Antibody edits at the surface of a bacterial HEPN domain-containing protein

The surface covered by the binder was a stretch of beta strands and neighbouring loops on a bacterial HEPN domain-containing protein, where aromatic and aliphatic side chains lay among charged ones. The binder was an antibody Fv, made of a heavy and a light variable domain. Nothing here was measured: all structures and binding effects were computational predictions.

Target sequence: MSGRIDPSWLVFDSVENAEHDRCVDCFSRPDGSLGFEEFRRDVEDGGAWTPVQHYSGLSYKTKDEALLAARKAVVWLAEALERRTR

Starting binder: VH: QVQLQQSGPRLVRPSQTLSLTCAISGDSVSNQRYLWSWIRQSPSRGLEWLGRTKILFDVRNDYAVSVKSRITVNPDTSRNQFTLQLNSVTPEDTALYYCARSKRLSPRFAPYFDYWGQGTLVTVSS VL: QSALTQPASVSGSPGQSITISCTGTSSDVRYIYSVSWYQQHPDKAPKVLLYEVNKRPSGVSSRFSGSKSGNTASLTISGLQAEDQADYHCSSYLRTYISVFGGGTKLTVL

Computed backbone of the complex, before any changes:
């Protein structure tokens, strides 16, 4: 599962949910494409982060498009972003 | 080569606002791959991260709980710099202040500080 | 006190290996998954030695290595040299995007 996230990808933003057991990473790839992925943490697995879906298989041309797609796909993200900017 | 050059007053009276500037060369404060932090150091508290700013879609700031009510960190894209304002200072704010660049902001990874300014010793005294 | 605990001092002789610990004092597992280490000589800014527990930036000697077990991260310096005499700081991350530093460890080379 963690092998779906290429180490060469640069995470430029990340948002954690209120329960601190999920996060969304937003990243750029070497070819300039953008993406995101949702992770969850399993406390029984020592808190290791595991990809939830395969959102990282999708590609976007701009950070706005990637963020918009993330907000549609990940239901808790919009509230978390609003809370962060306060 | 990235360089962070600090400036600002070295003596501040209690209850006043401490203001410092960190000028960036060899990179941009608007570079979305990096975050820009203020860190201070004192004999009694060691290194203490104070806050950061990042420009993405809008300005994002995170602040240490201990100073959150008094601190502001602002980017300035036109001058390629970022500033620290710390209000209502007391002698306990006396410290060596650093600015620093960091990579990555993710719950999966702590940001780490790869370039540091030269340090500015600020004394808060009447 | 700090969420990260380091010994105040450690000493060793040239050629020996020494280890400096950094222990999370909170049950928040985030402290133990991503630790960075900094070396600071007198009157100098800190310099990053390791990030993400055990990764070395370009230009950092392989004599510096890192590991973790449970909620404790460790910096190991092998082949201790006189110039290794410095302060060493660990850093990690609280879950609300807050960075924290350990109290620092003074390394004396005897």
């Amino acid at each position: 599962m963690s092998g779906r996230i290429d180490p060469s990808w640069l995470v430029f933003d990340s948002v954690e949910n209120a329960e601190h057991d999920r996060c969304v990473d937003c990243f750029s790839r070497p070819d300039g494409s953008l993406g995101f992925e949702e992770f969850r943490r399993d406390v029984e697995d020592g808190g290791a982060w595991t990809p939830v879906q395969h959102y990282s298989g999708l590609s976007y041309k701009t950070k706005d498009e990637a963020l918009l797609a993330a907000r549609k796909a990940v239901v808790w993200l919009a509230e978390a972003l609003e809370r962060r900017t306060r | 080569q990235v360089q962070l050059q600090q400036s600002g007053p070295r003596l501040v009276r209690p209850s006043q606002t401490l203001s410092l500037t960190c000028a960036i060369s060899g990179d941009s404060v608007s570079n979305q791959r990096y975050l820009w932090s203020w860190i201070r150091q004192s004999p009694s508290r060691g290194l203490e991260w104070l806050g950061r700013t990042k420009i993405l879609f809008d300005v994002r700031n995170d602040y240490a709980v201990s100073v959150k009510s008094r601190i502001t960190v602002n980017p300035d894209t036109s001058r390629n710099q970022f500033t620290l304002q710390l209000n209502s200072v007391t002698p306990e704010d006396t410290a060596l202040y650093y600015c620093a660049r960091s990579k990555r902001l993710s719950p999966r990874f702590a940001p780490y500080f790869d370039y540091w300014g030269q340090g500015t010793l600020v004394t808060v005294s009447s | 006190q700090s969420a990260l605990t380091q010994p105040a001092s450690v000493s060793g002789s040239p050629g020996q290996s020494i280890t400096i610990s950094c222990t999370g004092t909170s049950s928040d597992v985030r402290y133990i998954y991503s630790v960075s280490w900094y070396q600071q000589h007198p009157d100098k800014a800190p310099k990053v030695l390791l990030y993400e527990v055990n990764k070395r930036p370009s230009g950092v000697s392989s004599r510096f290595s890192g590991s973790k077990s449970g909620n404790t991260a460790s910096l190991t310096i092998s082949g201790l040299q006189a110039e290794d005499q410095a302060d060493y700081h660990c850093s990690s991350y609280l879950r609300t995007y807050i960075s924290v530093f350990g109290g620092g460890t003074k390394l004396t080379v005897l």

Numbering runs sequentially along each chain and follows no antibody scheme. Residues called heavy or light belong to the binder.

In the starting model, heavy CDR-H2 lay at the target's Phe12. In CDR-H3, heavy Arg108 rested against target Phe39 and Trp49 and formed a salt bridge with target Asp25. The light chain reached target Ser14, Glu16, His20 and the loop around Gly47. Each mutant was made from the best design so far, called the baseline, and compared with it.

Variant heavy F57W, scored against the target, gave essentially no change in predicted affinity. Heavy Phe57, in CDR-H2, had only grazed target Lys63, whereas tryptophan lay against both Lys63 and Phe12 of the target in a shifted pose. The broader ring made more contact without an evident net benefit, and the starting design remained the baseline.

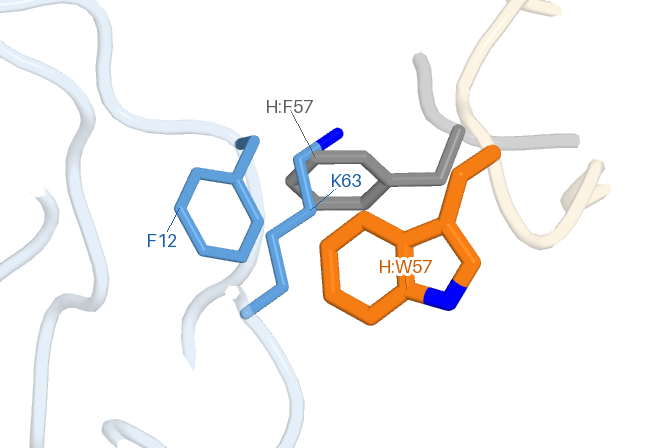
Heavy F57W is shown with the old side chain in gray, the new one in orange, and target Phe12 and Lys63 in blue. Only one of the repeated predictions is pictured each time, with dashes for its possible hydrogen bonds; the text goes by what most predictions agree on, which may be fewer bonds.

With heavy L56V, the binder was predicted to hold the target more tightly. Leucine and valine both packed against target Phe12 from this CDR-H2 position, so the local contact did not explain the gain. Elsewhere, the backbone of light Thr96 acquired a hydrogen bond to target Glu16. Perhaps the shorter side chain preserved the hydrophobic contact while letting the antibody settle more comfortably. This mutant became the baseline.

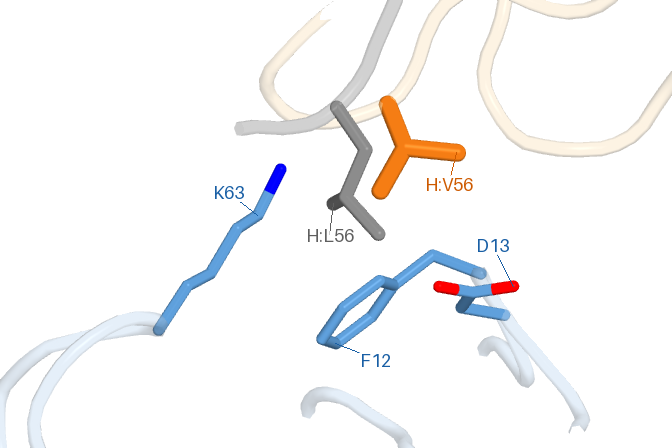
Heavy L56V is shown beside target Phe12, Asp13 and Lys63.

Due to heavy L105E, heavy R108D and light Y93M, the modelled interaction was severely undermined. In the baseline, heavy Leu105 in CDR-H3 had brushed target Val11, and light Tyr93 in CDR-L3 had brushed target Glu16. Heavy Arg108 had done much more, lying against target Cys23, Phe39 and Trp49 and pairing with target Asp25. The mutant could not be placed reliably. Replacing a long cation with a short anion beside an aspartate was a plausible cause, though no edit was isolated. All three were dropped.

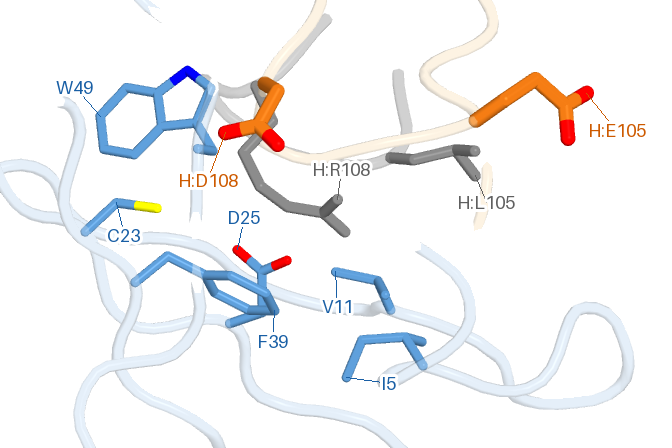
Heavy R108D and L105E are shown with target Val11, Cys23, Asp25, Phe39 and Trp49.

For the binder in complex with the target, heavy K54F with heavy F57L was computed to be an affinity-enhancing change. Heavy Lys54 in CDR-H2 had been in marginal contact with target Phe12, and its replacement found no consistent partner. Heavy Leu57 kept the contacts that phenylalanine had made in this baseline, with target Phe12 and Lys63, and added target Leu34. A branched aliphatic side chain may have fitted that patch well, but the credit belonged to the pair.

Elsewhere, heavy Arg60 left target Arg84 and hydrogen-bonded to the backbone of target Phe12, light Tyr33 met target Arg41, and light Thr96 lost its hydrogen bond. Both edits entered the baseline.

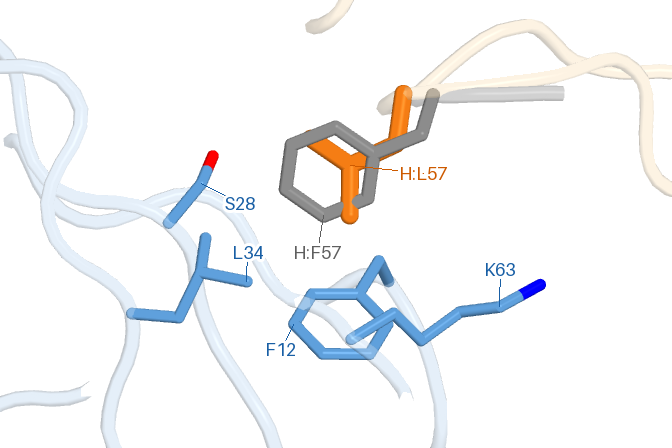
Heavy F57L is shown among target Phe12, Ser28, Leu34 and Lys63.

What happened to predicted binding with heavy L105P and light Y97R was that it fell steeply. Heavy Leu105 had skimmed target Val11, Phe12 and Asp13, while light Tyr97 in CDR-L3 had rested on target Ser14 and hydrogen-bonded to its backbone. No dependable pose emerged for the mutant. Proline restricts a loop's backbone and arginine replaces a neutral ring with a charge, so either could have disturbed the fit. The baseline stood.

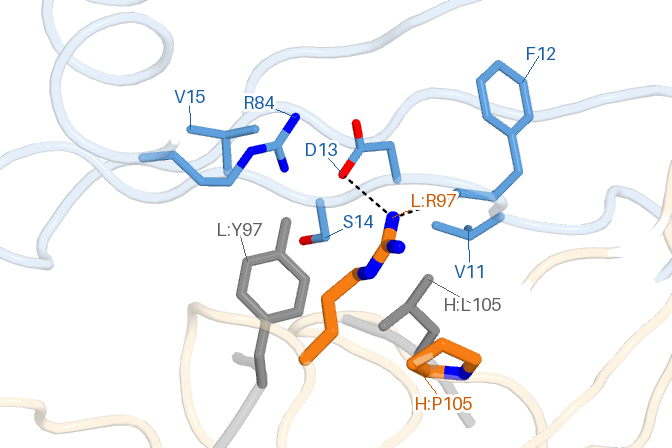
Light Y97R and heavy L105P are shown with target Val11 through Val15 and Arg84.

Variant heavy L105P, scored alone against the target, showed a loss in predicted affinity. Proline retained only a faint contact with target Val11, the pose moved, and heavy Arg108 lost its salt bridge to target Asp25. In this background, stiffening CDR-H3 apparently cost an interaction further along the loop. The loss was smaller than for the preceding pair, suggesting that light Y97R had added harm there. The mutant was set aside.

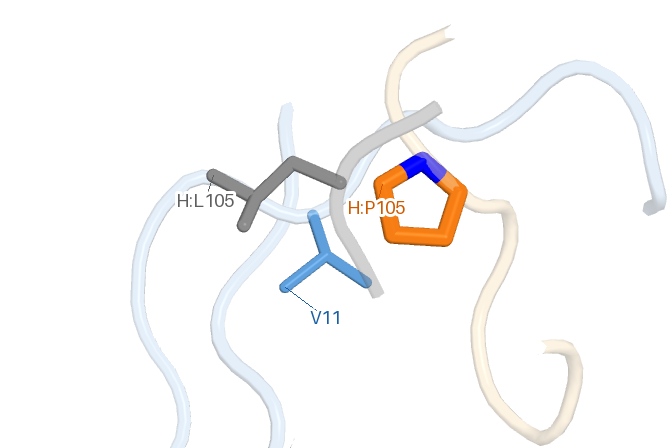
Heavy L105P is shown next to target Val11.

With heavy L105P, heavy F109Y and light Y97R, the binder appeared in the model to bind far less tightly. Heavy Phe109 in CDR-H3 had no stable contact with the target, and giving it a hydroxyl did not rescue the other two edits. The contacts of light Tyr97 with target Ser14 were again at stake, but the pose was too uncertain to show what replaced them. The baseline was unchanged.

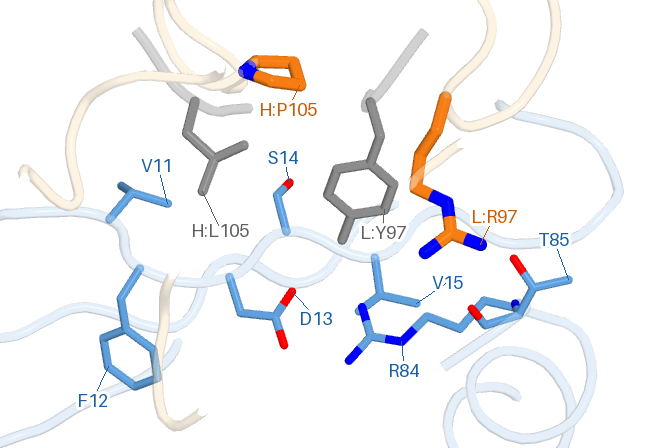
Light Y97R and heavy L105P are shown with target Val11 through Val15, Arg84 and Thr85.

Due to heavy Q32G, heavy L105P and light T96S, the predicted interaction was reinforced. Heavy Gln32 in CDR-H1 had packed against target Leu10, which glycine hardly reached. Heavy Pro105 now sat firmly on target Val11, while light position 96 in CDR-L3 made no lasting contact before or after. Heavy Phe54 also gained target Phe12, and heavy Val56 gained target Leu10 and Val11.

Since the proline had been unfavorable alone, its effect evidently depended on its company. Removing the glutamine side chain may have let the heavy loops close onto this hydrophobic strand, although that was not tested separately. All three edits were carried forward.

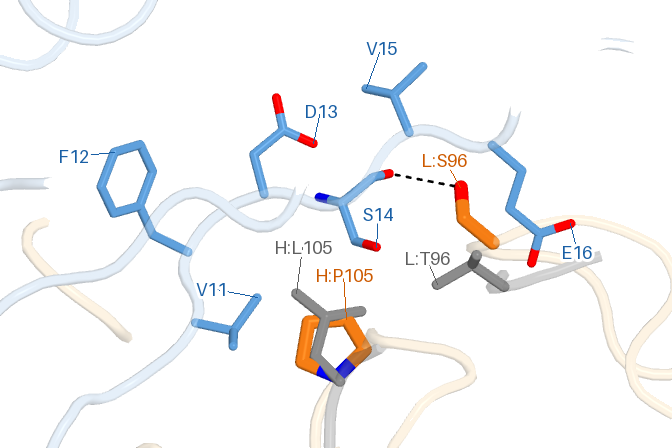
Heavy L105P and light T96S are shown along target Val11 through Glu16.

For the binder in complex with the target, the combination of heavy V56Y, heavy P105V and light Y33L was predicted to be strongly affinity-reducing. Heavy Val56 had covered target Leu10, Val11 and Phe12, and heavy Pro105 had shared Val11. Light Tyr33 in CDR-L1 had lightly touched target Arg41, Val43 and Glu44. The mutant had no trustworthy pose, so crowding of the strand by the new tyrosine was only one possible explanation. None of the edits was kept.

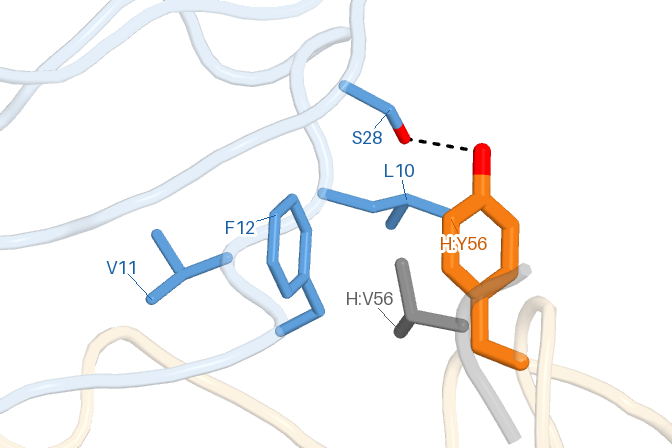
Heavy V56Y is shown with target Leu10, Val11, Phe12 and Ser28.

With heavy L57K and light Y33K, Y93I and R95K, computed binding went far down. Heavy Leu57 had nestled among target Phe12, Ser28, Leu34 and Lys63. The other sites were peripheral: light Tyr33 grazed the target's Arg41 loop, light Arg95 in CDR-L3 grazed target Glu16, and light Tyr93 had no regular partner. The new complex could not be modelled with confidence. A lysine in a largely nonpolar patch beside target Lys63 was a reasonable suspect among the four edits. The baseline held.

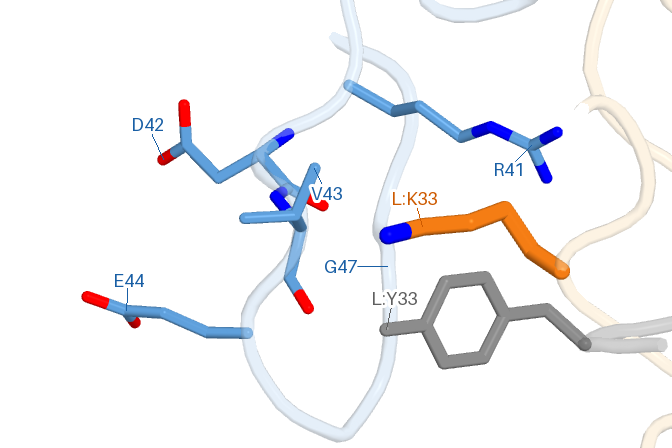
Light Y33K is shown near target Arg41, Asp42, Val43, Glu44 and Gly47.

The variant with heavy D58E and F109Y, scored against the target, showed a large loss in predicted affinity. Either acid at heavy position 58, in CDR-H2, formed a salt bridge with target Lys63. Heavy Phe109 had just reached target Val11, but tyrosine made no steady contact. Heavy Pro105 lost target Val11, and heavy Arg104 gained it while giving up a hydrogen bond to the backbone of target Trp9. Heavy Leu57 also left target Ser28. These changes suggested a disturbed CDR-H3, without proving which edit was responsible. The mutant was discarded.

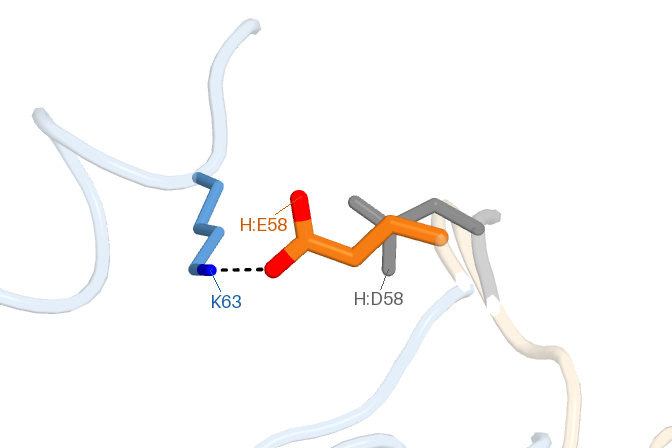
Heavy D58E is shown beside target Lys63.

With heavy D58E and light I32R, the binder was expected to bind less tightly. The salt bridge to target Lys63 again survived. Light Ile32 in CDR-L1 had lacked a stable contact, whereas arginine paired with target Glu16 but also approached the positive charge of target Arg41. Heavy Val56 lost target Val11. Repulsion and lost packing may have outweighed the new salt bridge, and the baseline stayed as it was.

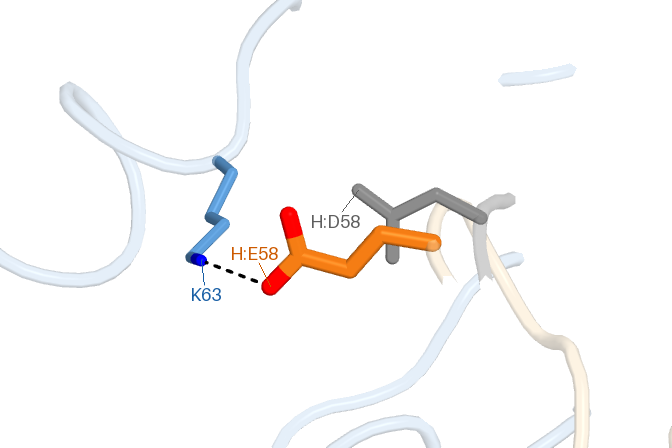
Heavy D58E is drawn with the target's Lys63.

Due to heavy D58E and light I32R, R95D and Y97R, the modelled interaction was strengthened. The pose shifted, with heavy Glu58 still paired to target Lys63 and light Arg32 now only brushing target Val43. Light Arg95 had scarcely reached target Glu16; aspartate hydrogen-bonded to target His20, though near the like charge of Glu16. Light Tyr97 had grazed target Arg84, and arginine packed against it despite their shared charge, as flat guanidinium groups sometimes do.

Light Arg30 gained contact with target His20. Heavy Arg60 gave up its salt bridge to target Asp13 and moved away from target Arg84, settling on target Phe12 near Lys63. Comparison with the preceding mutant pointed to light R95D and Y97R jointly, perhaps through the new pose, but these mixed contacts did not fully explain the gain. All four edits joined the baseline.

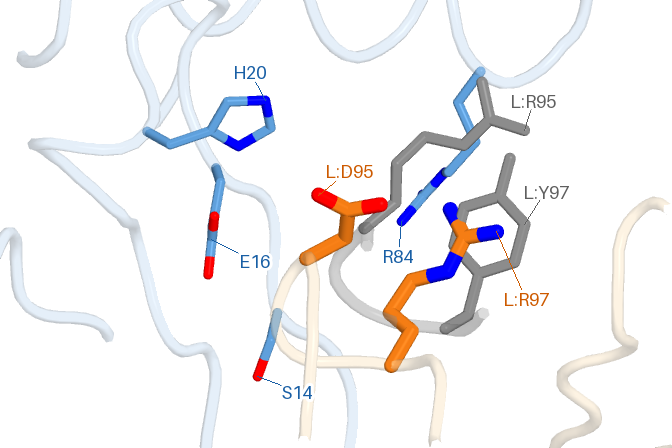
Light Y97R and R95D are shown with target Ser14, Glu16, His20 and Arg84.

For the binder in complex with the target, heavy V56F and L57W with light Y33Q made a sharply affinity-reducing change in the prediction. Heavy Phe56 kept target Phe12 but lost Leu10, and heavy Trp57 traded target Phe12 and Leu34 for Lys63. Light Gln33 lost the tyrosine's packing against target Arg41, Val43 and Gly47. As the pose moved, heavy Arg60 lost its packing on target Phe12 and light Arg30 left target His20. New contacts from light Tyr31 to target Arg41 and Val43, and from light Arg32 to target Glu16, did not compensate. The larger rings may have fitted poorly together, though the lost tyrosine could also have mattered. The edits were dropped.

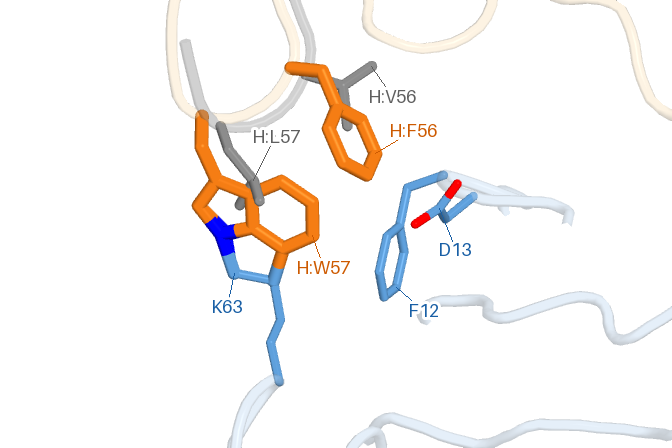
Heavy L57W and V56F are shown with target Phe12, Asp13 and Lys63.

What happened to predicted binding with heavy F54Y, R60Y and R108Y and light R97E was that it dropped greatly. Heavy Phe54 and Arg60 had both lain against target Phe12, the arginine also bonding to its backbone. Heavy Arg108 had covered target Phe39 and Trp49, and light Arg97 had met target Arg84. Glutamate might have complemented that target arginine, but no reliable pose was found. Altering several established contacts at once probably cost too much, and the baseline was retained.

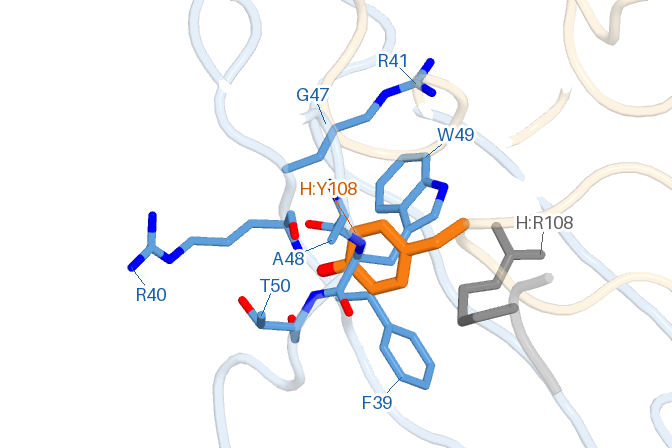
Heavy R108Y is shown with target Phe39, Arg41, Gly47 and Trp49.

The best design overall carried heavy Q32G, K54F, L56V, F57L, D58E and L105P with light I32R, R95D, T96S and Y97R. Its predicted binding was far better than that of the starting binder, and its interface was modelled with confidence.

Final binder: VH: QVQLQQSGPRLVRPSQTLSLTCAISGDSVSNGRYLWSWIRQSPSRGLEWLGRTFIVLEVRNDYAVSVKSRITVNPDTSRNQFTLQLNSVTPEDTALYYCARSKRPSPRFAPYFDYWGQGTLVTVSS VL: QSALTQPASVSGSPGQSITISCTGTSSDVRYRYSVSWYQQHPDKAPKVLLYEVNKRPSGVSSRFSGSKSGNTASLTISGLQAEDQADYHCSSYLDSRISVFGGGTKLTVL

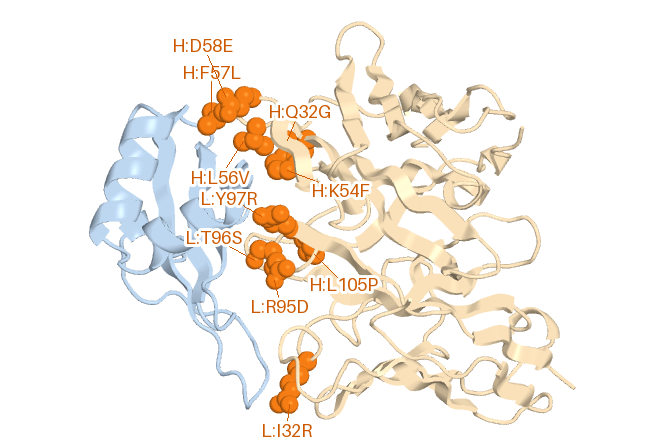
The whole final complex is shown with the target in pale blue, the binder in pale orange, and side chains that differ from the start as orange spheres.

The predictions favored close hydrophobic packing around target Leu10, Phe12 and Leu34, supplied by compact aliphatic side chains at heavy 56 and 57 and a phenylalanine at heavy 54. Of the retained edits, only heavy L56V gave a predicted gain by itself. Around that patch, heavy Arg33 and Arg60 hydrogen-bonded to the target backbone, and an acid at heavy 58 paired with target Lys63. The long side chain of heavy Arg108 covered target Phe39 and Trp49. The favored light chain offered a tyrosine at 33 to the target's Arg41 loop, small hydrogen-bonding residues at 95 and 96 to target His20 and Glu16, and framework Lys68 to the backbone of target Gly46.

The predictions disfavored combinations that put an aromatic ring at heavy 56, lysine at heavy 57 or tyrosine at heavy 109, or that replaced heavy Arg108 or light Tyr33, although none of these edits was tested alone. Heavy Pro105 and light Arg97 were favored only alongside particular companion edits, so each is best judged with its neighbours and the pose they produce.